# Nanobody design against a Rhizobium DUF6894 protein

The target is a DUF6894 domain-containing protein from Rhizobium sp. Root1203.

Target sequence: MSKLVNSAFIGSARVQTMARYFFHITSENCFNEDTDGFDLVAVDGTYSEVFAAARTMVAKLILFEEPIDGLSFEVTDQWGKLVATIPFHSVAQSAG

Starting nanobody, numbered sequentially along the chain: EVQLVESGGGLVQAGGSLRLSCVASGIWRVHPGYAWYRQPPGNERDWVATIIHLLMGMADSVKGRFTVSRDNAKNTLYLQMNSLEPEDTATYYCWDDEGTIWGQGTLVTVSS

All structures and binding outcomes here are computational predictions, not measurements.

## CDR2 and the surrounding interface

The first variant, Ile52Ser+Leu54Tyr, ranks far lower than the starting design. In the binder's CDR2, Ile52 originally rests against the target's Met57, Lys60, Leu61 and Phe64, while Leu54 meets its Ile25, Asn32 and Asp34. The variant cannot be placed reliably on the target, and either substitution could be responsible.

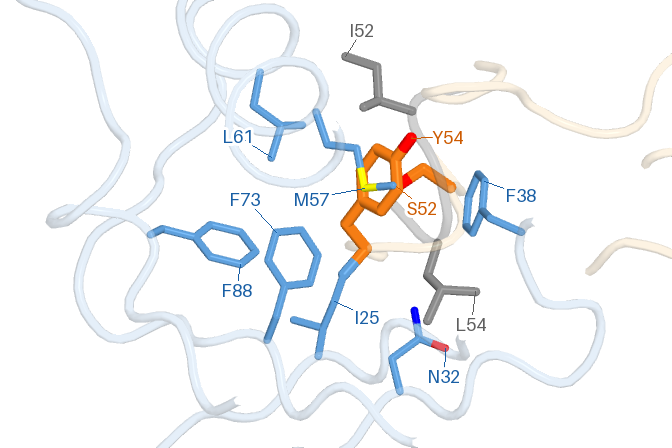
Ile52Ser+Leu54Tyr near target Ile25, Asn32, Met57 and Leu61, with old side chains in gray, new ones in orange and target residues in blue. Here and below, any dashes link polar atoms that lie close in one sampled model; the text counts only contacts that most of the models share.

Ile52His+His53Arg also ranks far lower. The binder's His53 normally donates or accepts a hydrogen bond at the backbone of target Phe23 and nestles among Phe23, Ile25, Asp34, Phe38 and Met57. No dependable pose emerges, perhaps because both replacements suit these largely nonpolar surroundings poorly.

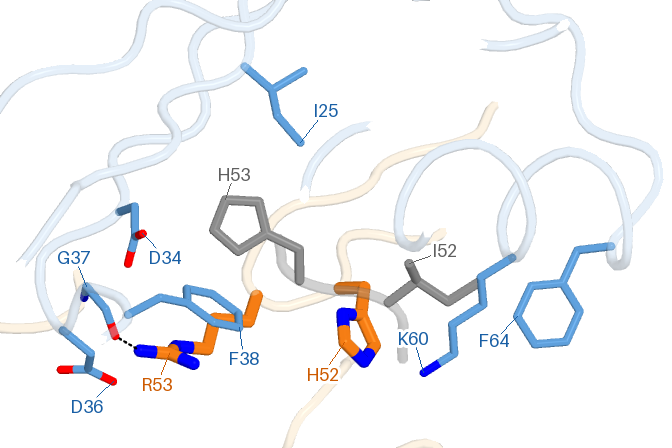
Ile52His+His53Arg with target Ile25, Asp34, Phe38, Lys60 and Phe64.

Leu54Gln ranks lower, and its placement is uncertain. Two of the leucine's target partners, Asn32 and Asp34, are polar, yet an amide is no substitute. Nonpolar contact with target Ile25 may be the more valuable interaction.

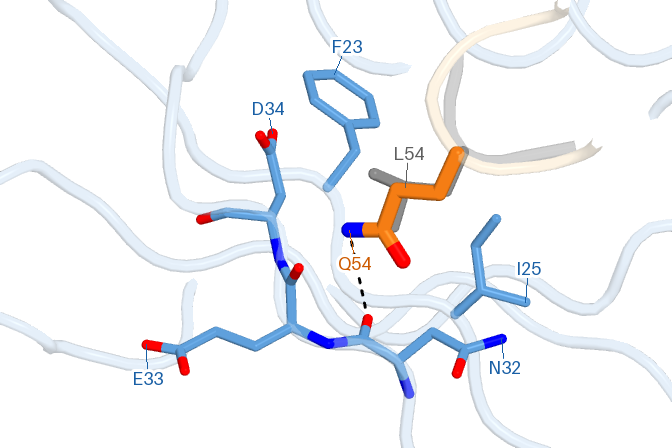
Leu54Gln beside target Ile25, Asn32 and Asp34.

With Ala35Phe+Asp96Asn, the ranking is essentially unchanged. The new CDR1 phenylalanine touches target Phe64, as the alanine did, and Asn96 in CDR3 gives up the aspartate's marginal contact with target Lys60. The binder shifts position without a net benefit, so the starting design remains the current lead.

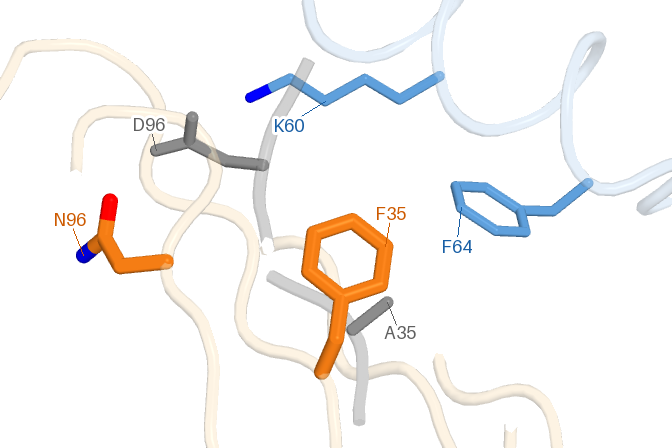
Ala35Phe+Asp96Asn near target Lys60 and Phe64.

Ile52Asp drops far down the ranking and yields no trustworthy pose. Although target Lys60 is nearby, the isoleucine also lies against Met57, Leu61 and Phe64. Burying a carboxylate among them probably costs more than a charge pair could return.

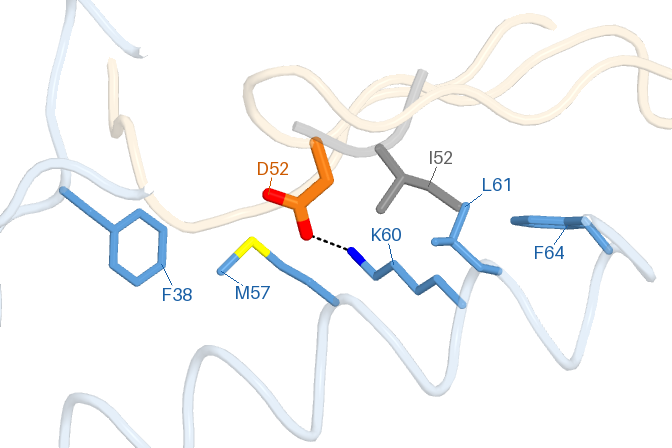
Ile52Asp among target Met57, Lys60, Leu61 and Phe64.

His53Arg+Leu55Gly ranks far below the current lead. It replaces the ring that hydrogen-bonds to target Phe23 and removes the CDR2 side chain that covers target Ile25 and Leu61. The resulting complex is too uncertain to read, and the two effects cannot be separated.

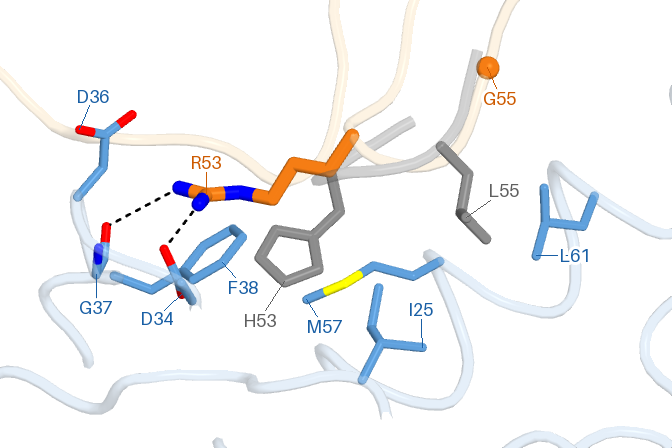
His53Arg+Leu55Gly near target Ile25, Asp34, Phe38 and Leu61.

A lower rank follows Pro32Ala+Leu54Pro, again without a reliable pose. The binder's Pro32, in CDR1, had leaned on target Thr56 and Met57. Alanine offers less surface there, while proline at 54 could both distort CDR2 and withdraw it from target Ile25.

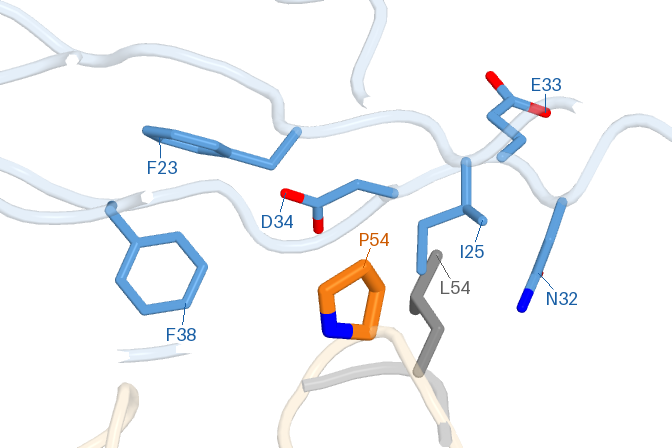
Leu54Pro beside target Ile25, Asn32 and Asp34.

Leu54Tyr alone ranks lower, with its position on the target unresolved. The bulky ring may not fit where leucine meets target Ile25, Asn32 and Asp34. The drop is smaller than for Ile52Ser+Leu54Tyr, suggesting that serine at 52 adds a penalty of its own.

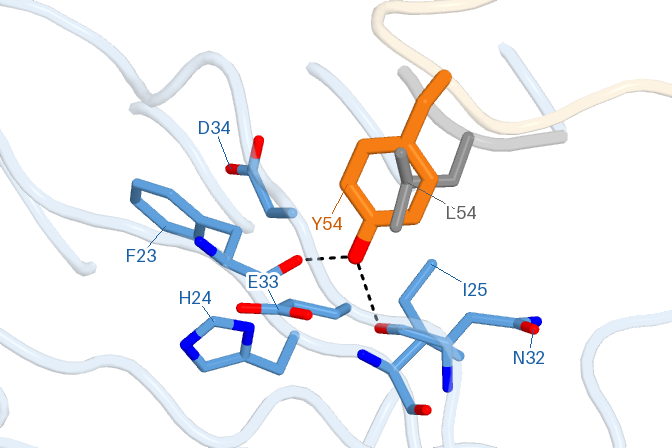
Leu54Tyr beside target Phe23, Ile25, Asn32 and Asp34.

## The helical face around Met57 and Phe64

Gly33Leu ranks higher and becomes the current lead. The CDR1 glycine contributed a backbone hydrogen bond to target Lys60, whereas leucine lays a side chain against both Lys60 and Phe64. The lysine's hydrocarbon stem and the aromatic ring offer nonpolar surface, and covering it plausibly explains the gain.

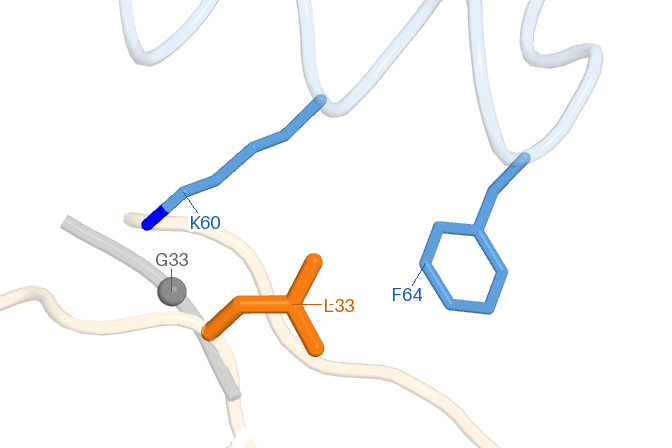
Gly33Leu against target Lys60 and Phe64.

Adding Ile52Leu+Gly57Ser gives a far higher rank. In the Gly33Leu design, Ile52 touches target Lys60 and Leu61; leucine keeps both and also reaches Met57. The binder's Ser57, in CDR2, turns a glancing contact with target Glu66 into a hydrogen bond.

Elsewhere, binder Arg29 regains the salt bridge to target Glu49 that it had at the start, binder Val30 meets target Ala53, and binder Leu55 reaches target Leu71. The whole interface appears better seated, though neither substitution can be credited alone. Both are carried forward with Leu33 as the current lead.

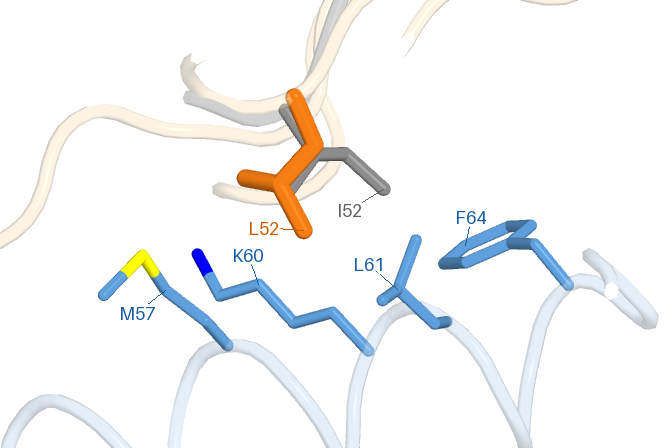
Ile52Leu among target Met57, Lys60, Leu61 and Phe64.

Leu52Arg ranks far lower, and no convincing complex is predicted. It puts a long, positive side chain where leucine lay against target Met57, Leu61 and the likewise positive Lys60. Since aspartate also fares badly here, the site seems to need hydrocarbon more than either charge.

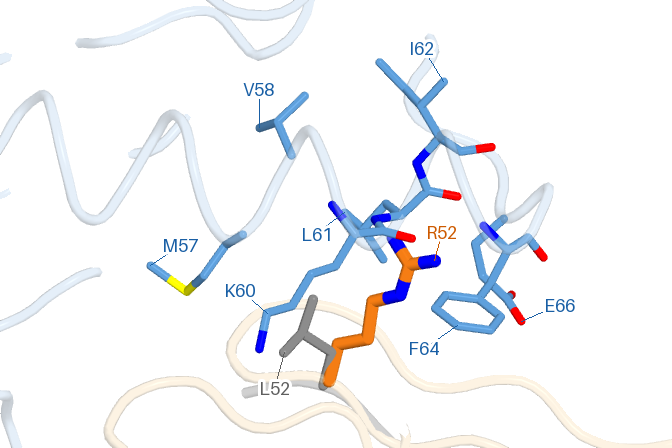
Leu52Arg, laid onto the earlier design's pose, near target Met57, Lys60, Leu61 and Phe64.

## The region around Phe38

Val30Arg falls far below the current lead. The CDR1 valine sits against target Ala53, Thr56 and Met57, but arginine instead hydrogen-bonds to the backbone of target Gly37. The salt bridge from binder Arg29 to target Glu49 also disappears. In this setting, the new bond apparently does not repay those losses.

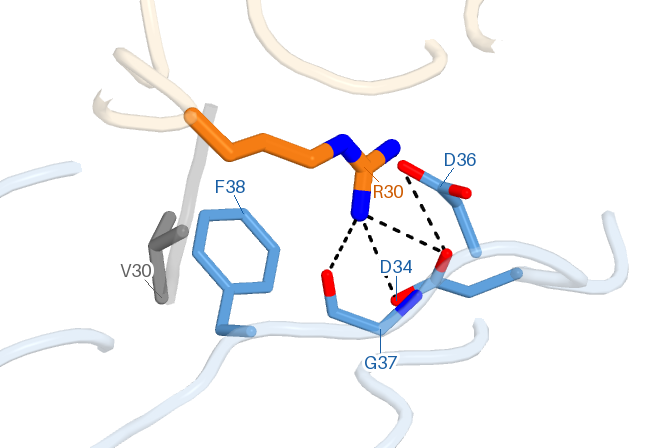
Val30Arg, with the old binder laid onto the new pose, near target Asp34, Asp36, Gly37 and Phe38.

His53Leu also ranks far lower and leaves the pose in doubt. Leucine should be comfortable beside target Phe23, Ile25, Phe38 and Met57, but its side chain cannot hydrogen-bond to the Phe23 backbone. The site probably needs histidine's polar atoms, its flat shape, or both.

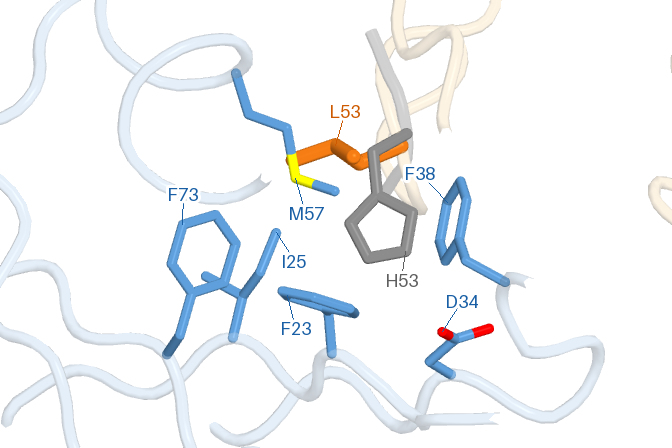
His53Leu among target Phe23, Ile25, Asp34, Phe38 and Met57.

## CDR3 and Lys60

For Leu33Thr+Glu98His, the rank is far lower. Threonine still touches target Phe64 and hydrogen-bonds to Lys60, but histidine loses the salt bridge that Glu98 in CDR3 makes with that lysine. The binder's Arg29, Val30 and Leu55 also part from target Glu49, Ala53 and Leu71, respectively. Either substitution could have unsettled the interface.

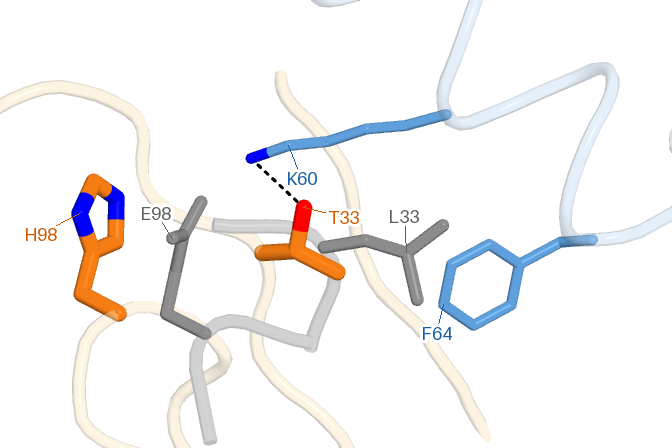
Leu33Thr+Glu98His near target Lys60 and Phe64.

Glu98Trp ranks far lower too. Tryptophan finds no lasting contact to replace the salt bridge with target Lys60, and the link between binder Arg29 and target Glu49 breaks as well. This single substitution suggests that negative charge at 98 is worth more than added surface.

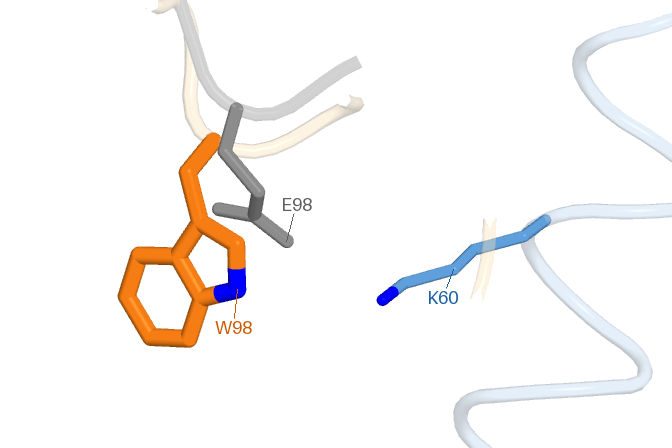
Glu98Trp near target Lys60.

Reversing the neighboring charge with Asp97Lys gives a far lower rank. The binder's Asp97 forms a salt bridge with target Lys60 and touches both it and Phe64; lysine retains only the Phe64 contact. Binder Glu98 moves closer against Lys60, while binder Trp95 leaves Phe64. The lost charge pair and repulsion between the lysines are likely causes.

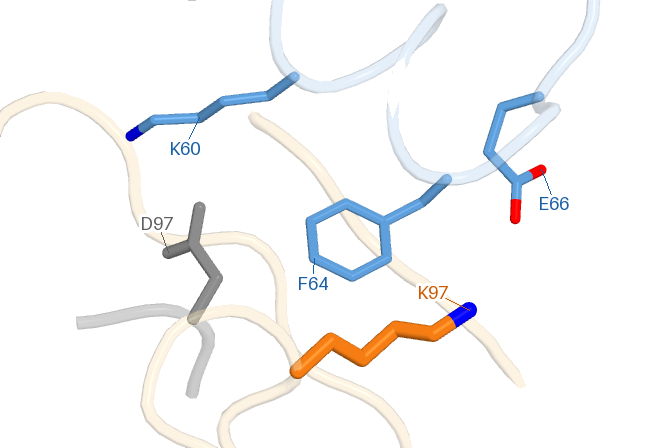
Asp97Lys near target Lys60, Phe64 and Glu66.

## CDR1 and CDR2 across the target face

Val30Arg+Leu55Pro ranks about level with the current lead, which stays in place. Arg30 leaves the valine's helical partners to hydrogen-bond with the backbone of target Asp39. Pro55 only grazes target Asn32, whereas leucine contacted Ile25, Leu61, Leu71 and Phe88.

The binder settles differently, with its His31, Leu33 and Ala35 gaining contacts to target Met57, Leu61 and Phe64, respectively. Its Arg29 loses target Glu49, its Leu52 loses Lys60, and its Asp97 loses Phe64. The contacts do not clearly explain why this pair holds its rank when Val30Arg alone does not, though the new pose may compensate.

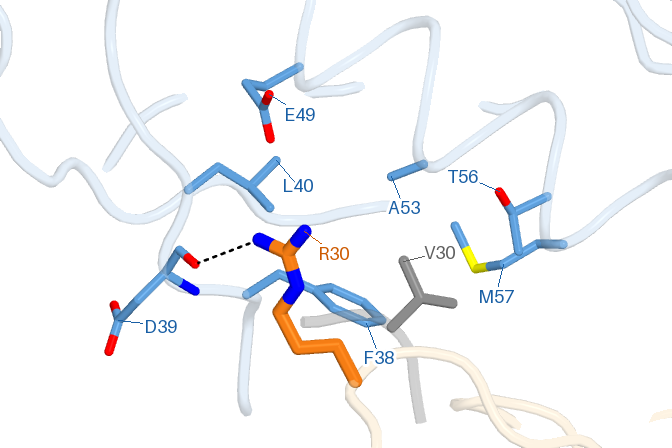
Val30Arg near target Asp39, Glu49, Ala53, Thr56 and Met57.

His53Trp+Leu55Ile ranks far lower and cannot be positioned with any certainty. Tryptophan may be too large for the histidine's site by target Phe23 and Phe38, and isoleucine's branching may alter the fit against target Ile25 and Leu61. Their separate costs are unknown.

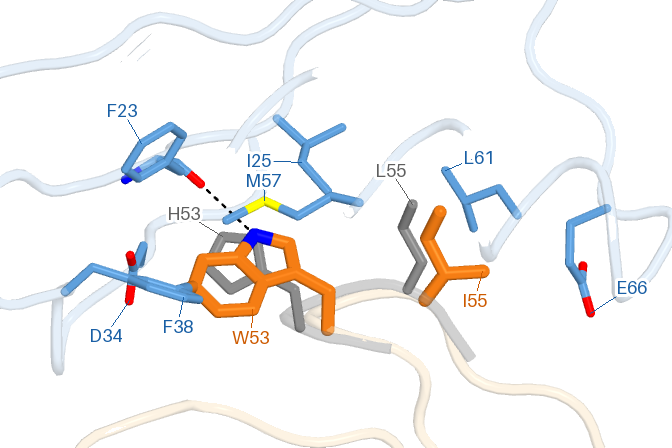
His53Trp+Leu55Ile near target Phe23, Ile25, Phe38 and Leu61.

Leu33Ala ranks far below the current lead. Alanine keeps a contact with target Phe64 but no longer reaches Lys60, while binder Leu55 loses target Leu71 and binder Trp95 loses Phe64. Together with Gly33Leu, this suggests that a sizable nonpolar side chain at 33 helps seat the neighboring loops.

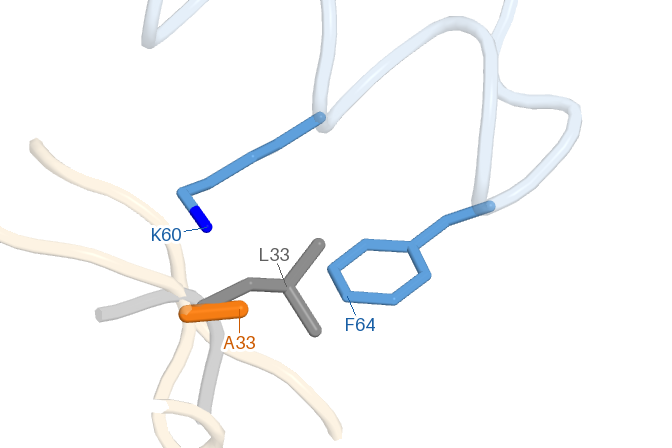
Leu33Ala beside target Lys60 and Phe64.

## What the predictions favor

The best design overall carries Gly33Leu+Ile52Leu+Gly57Ser. It ranks far higher than the starting nanobody, and its interface is predicted with confidence.

Final sequence: EVQLVESGGGLVQAGGSLRLSCVASGIWRVHPLYAWYRQPPGNERDWVATILHLLMSMADSVKGRFTVSRDNAKNTLYLQMNSLEPEDTATYYCWDDEGTIWGQGTLVTVSS

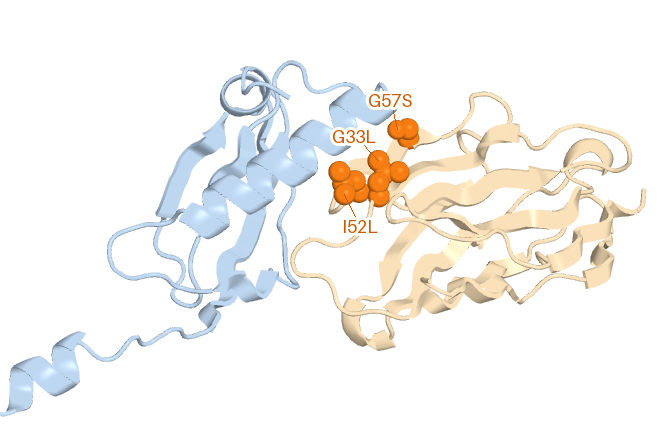
The final complex, with the target in pale blue, the binder in pale orange and side chains that differ from the start as orange spheres.

The predictions favor aliphatic side chains against the target's Met57, Lys60, Leu61 and Phe64. Binder Leu33 and Leu52 cover this face, with Trp95 also touching Phe64. Small side chains at 33 and either charge at 52 are best avoided.

Toward the target's strands, the predictions favor keeping binder His53, which combines nonpolar contacts with a hydrogen bond to the Phe23 backbone. Every variant replacing it ranks far lower, although only leucine is tested alone. Binder position 54 prefers leucine to glutamine or tyrosine beside target Ile25. Binder Val30 and Leu55 extend the nonpolar contact, but are not indispensable, since one shifted pose does about as well without them.

Around these contacts, the modelled interface favors matched polar groups. Binder Asp97 and Glu98 both pair with target Lys60 and should stay acidic. Binder Arg29 pairs with target Glu49, while binder Ser57 and framework Asn72 hydrogen-bond to target Glu66 and Asp36, respectively, although the individual value of these three is untested. The predicted preference is for close-fitting leucines on the helical face, a histidine at Phe23 and negative charge beside Lys60.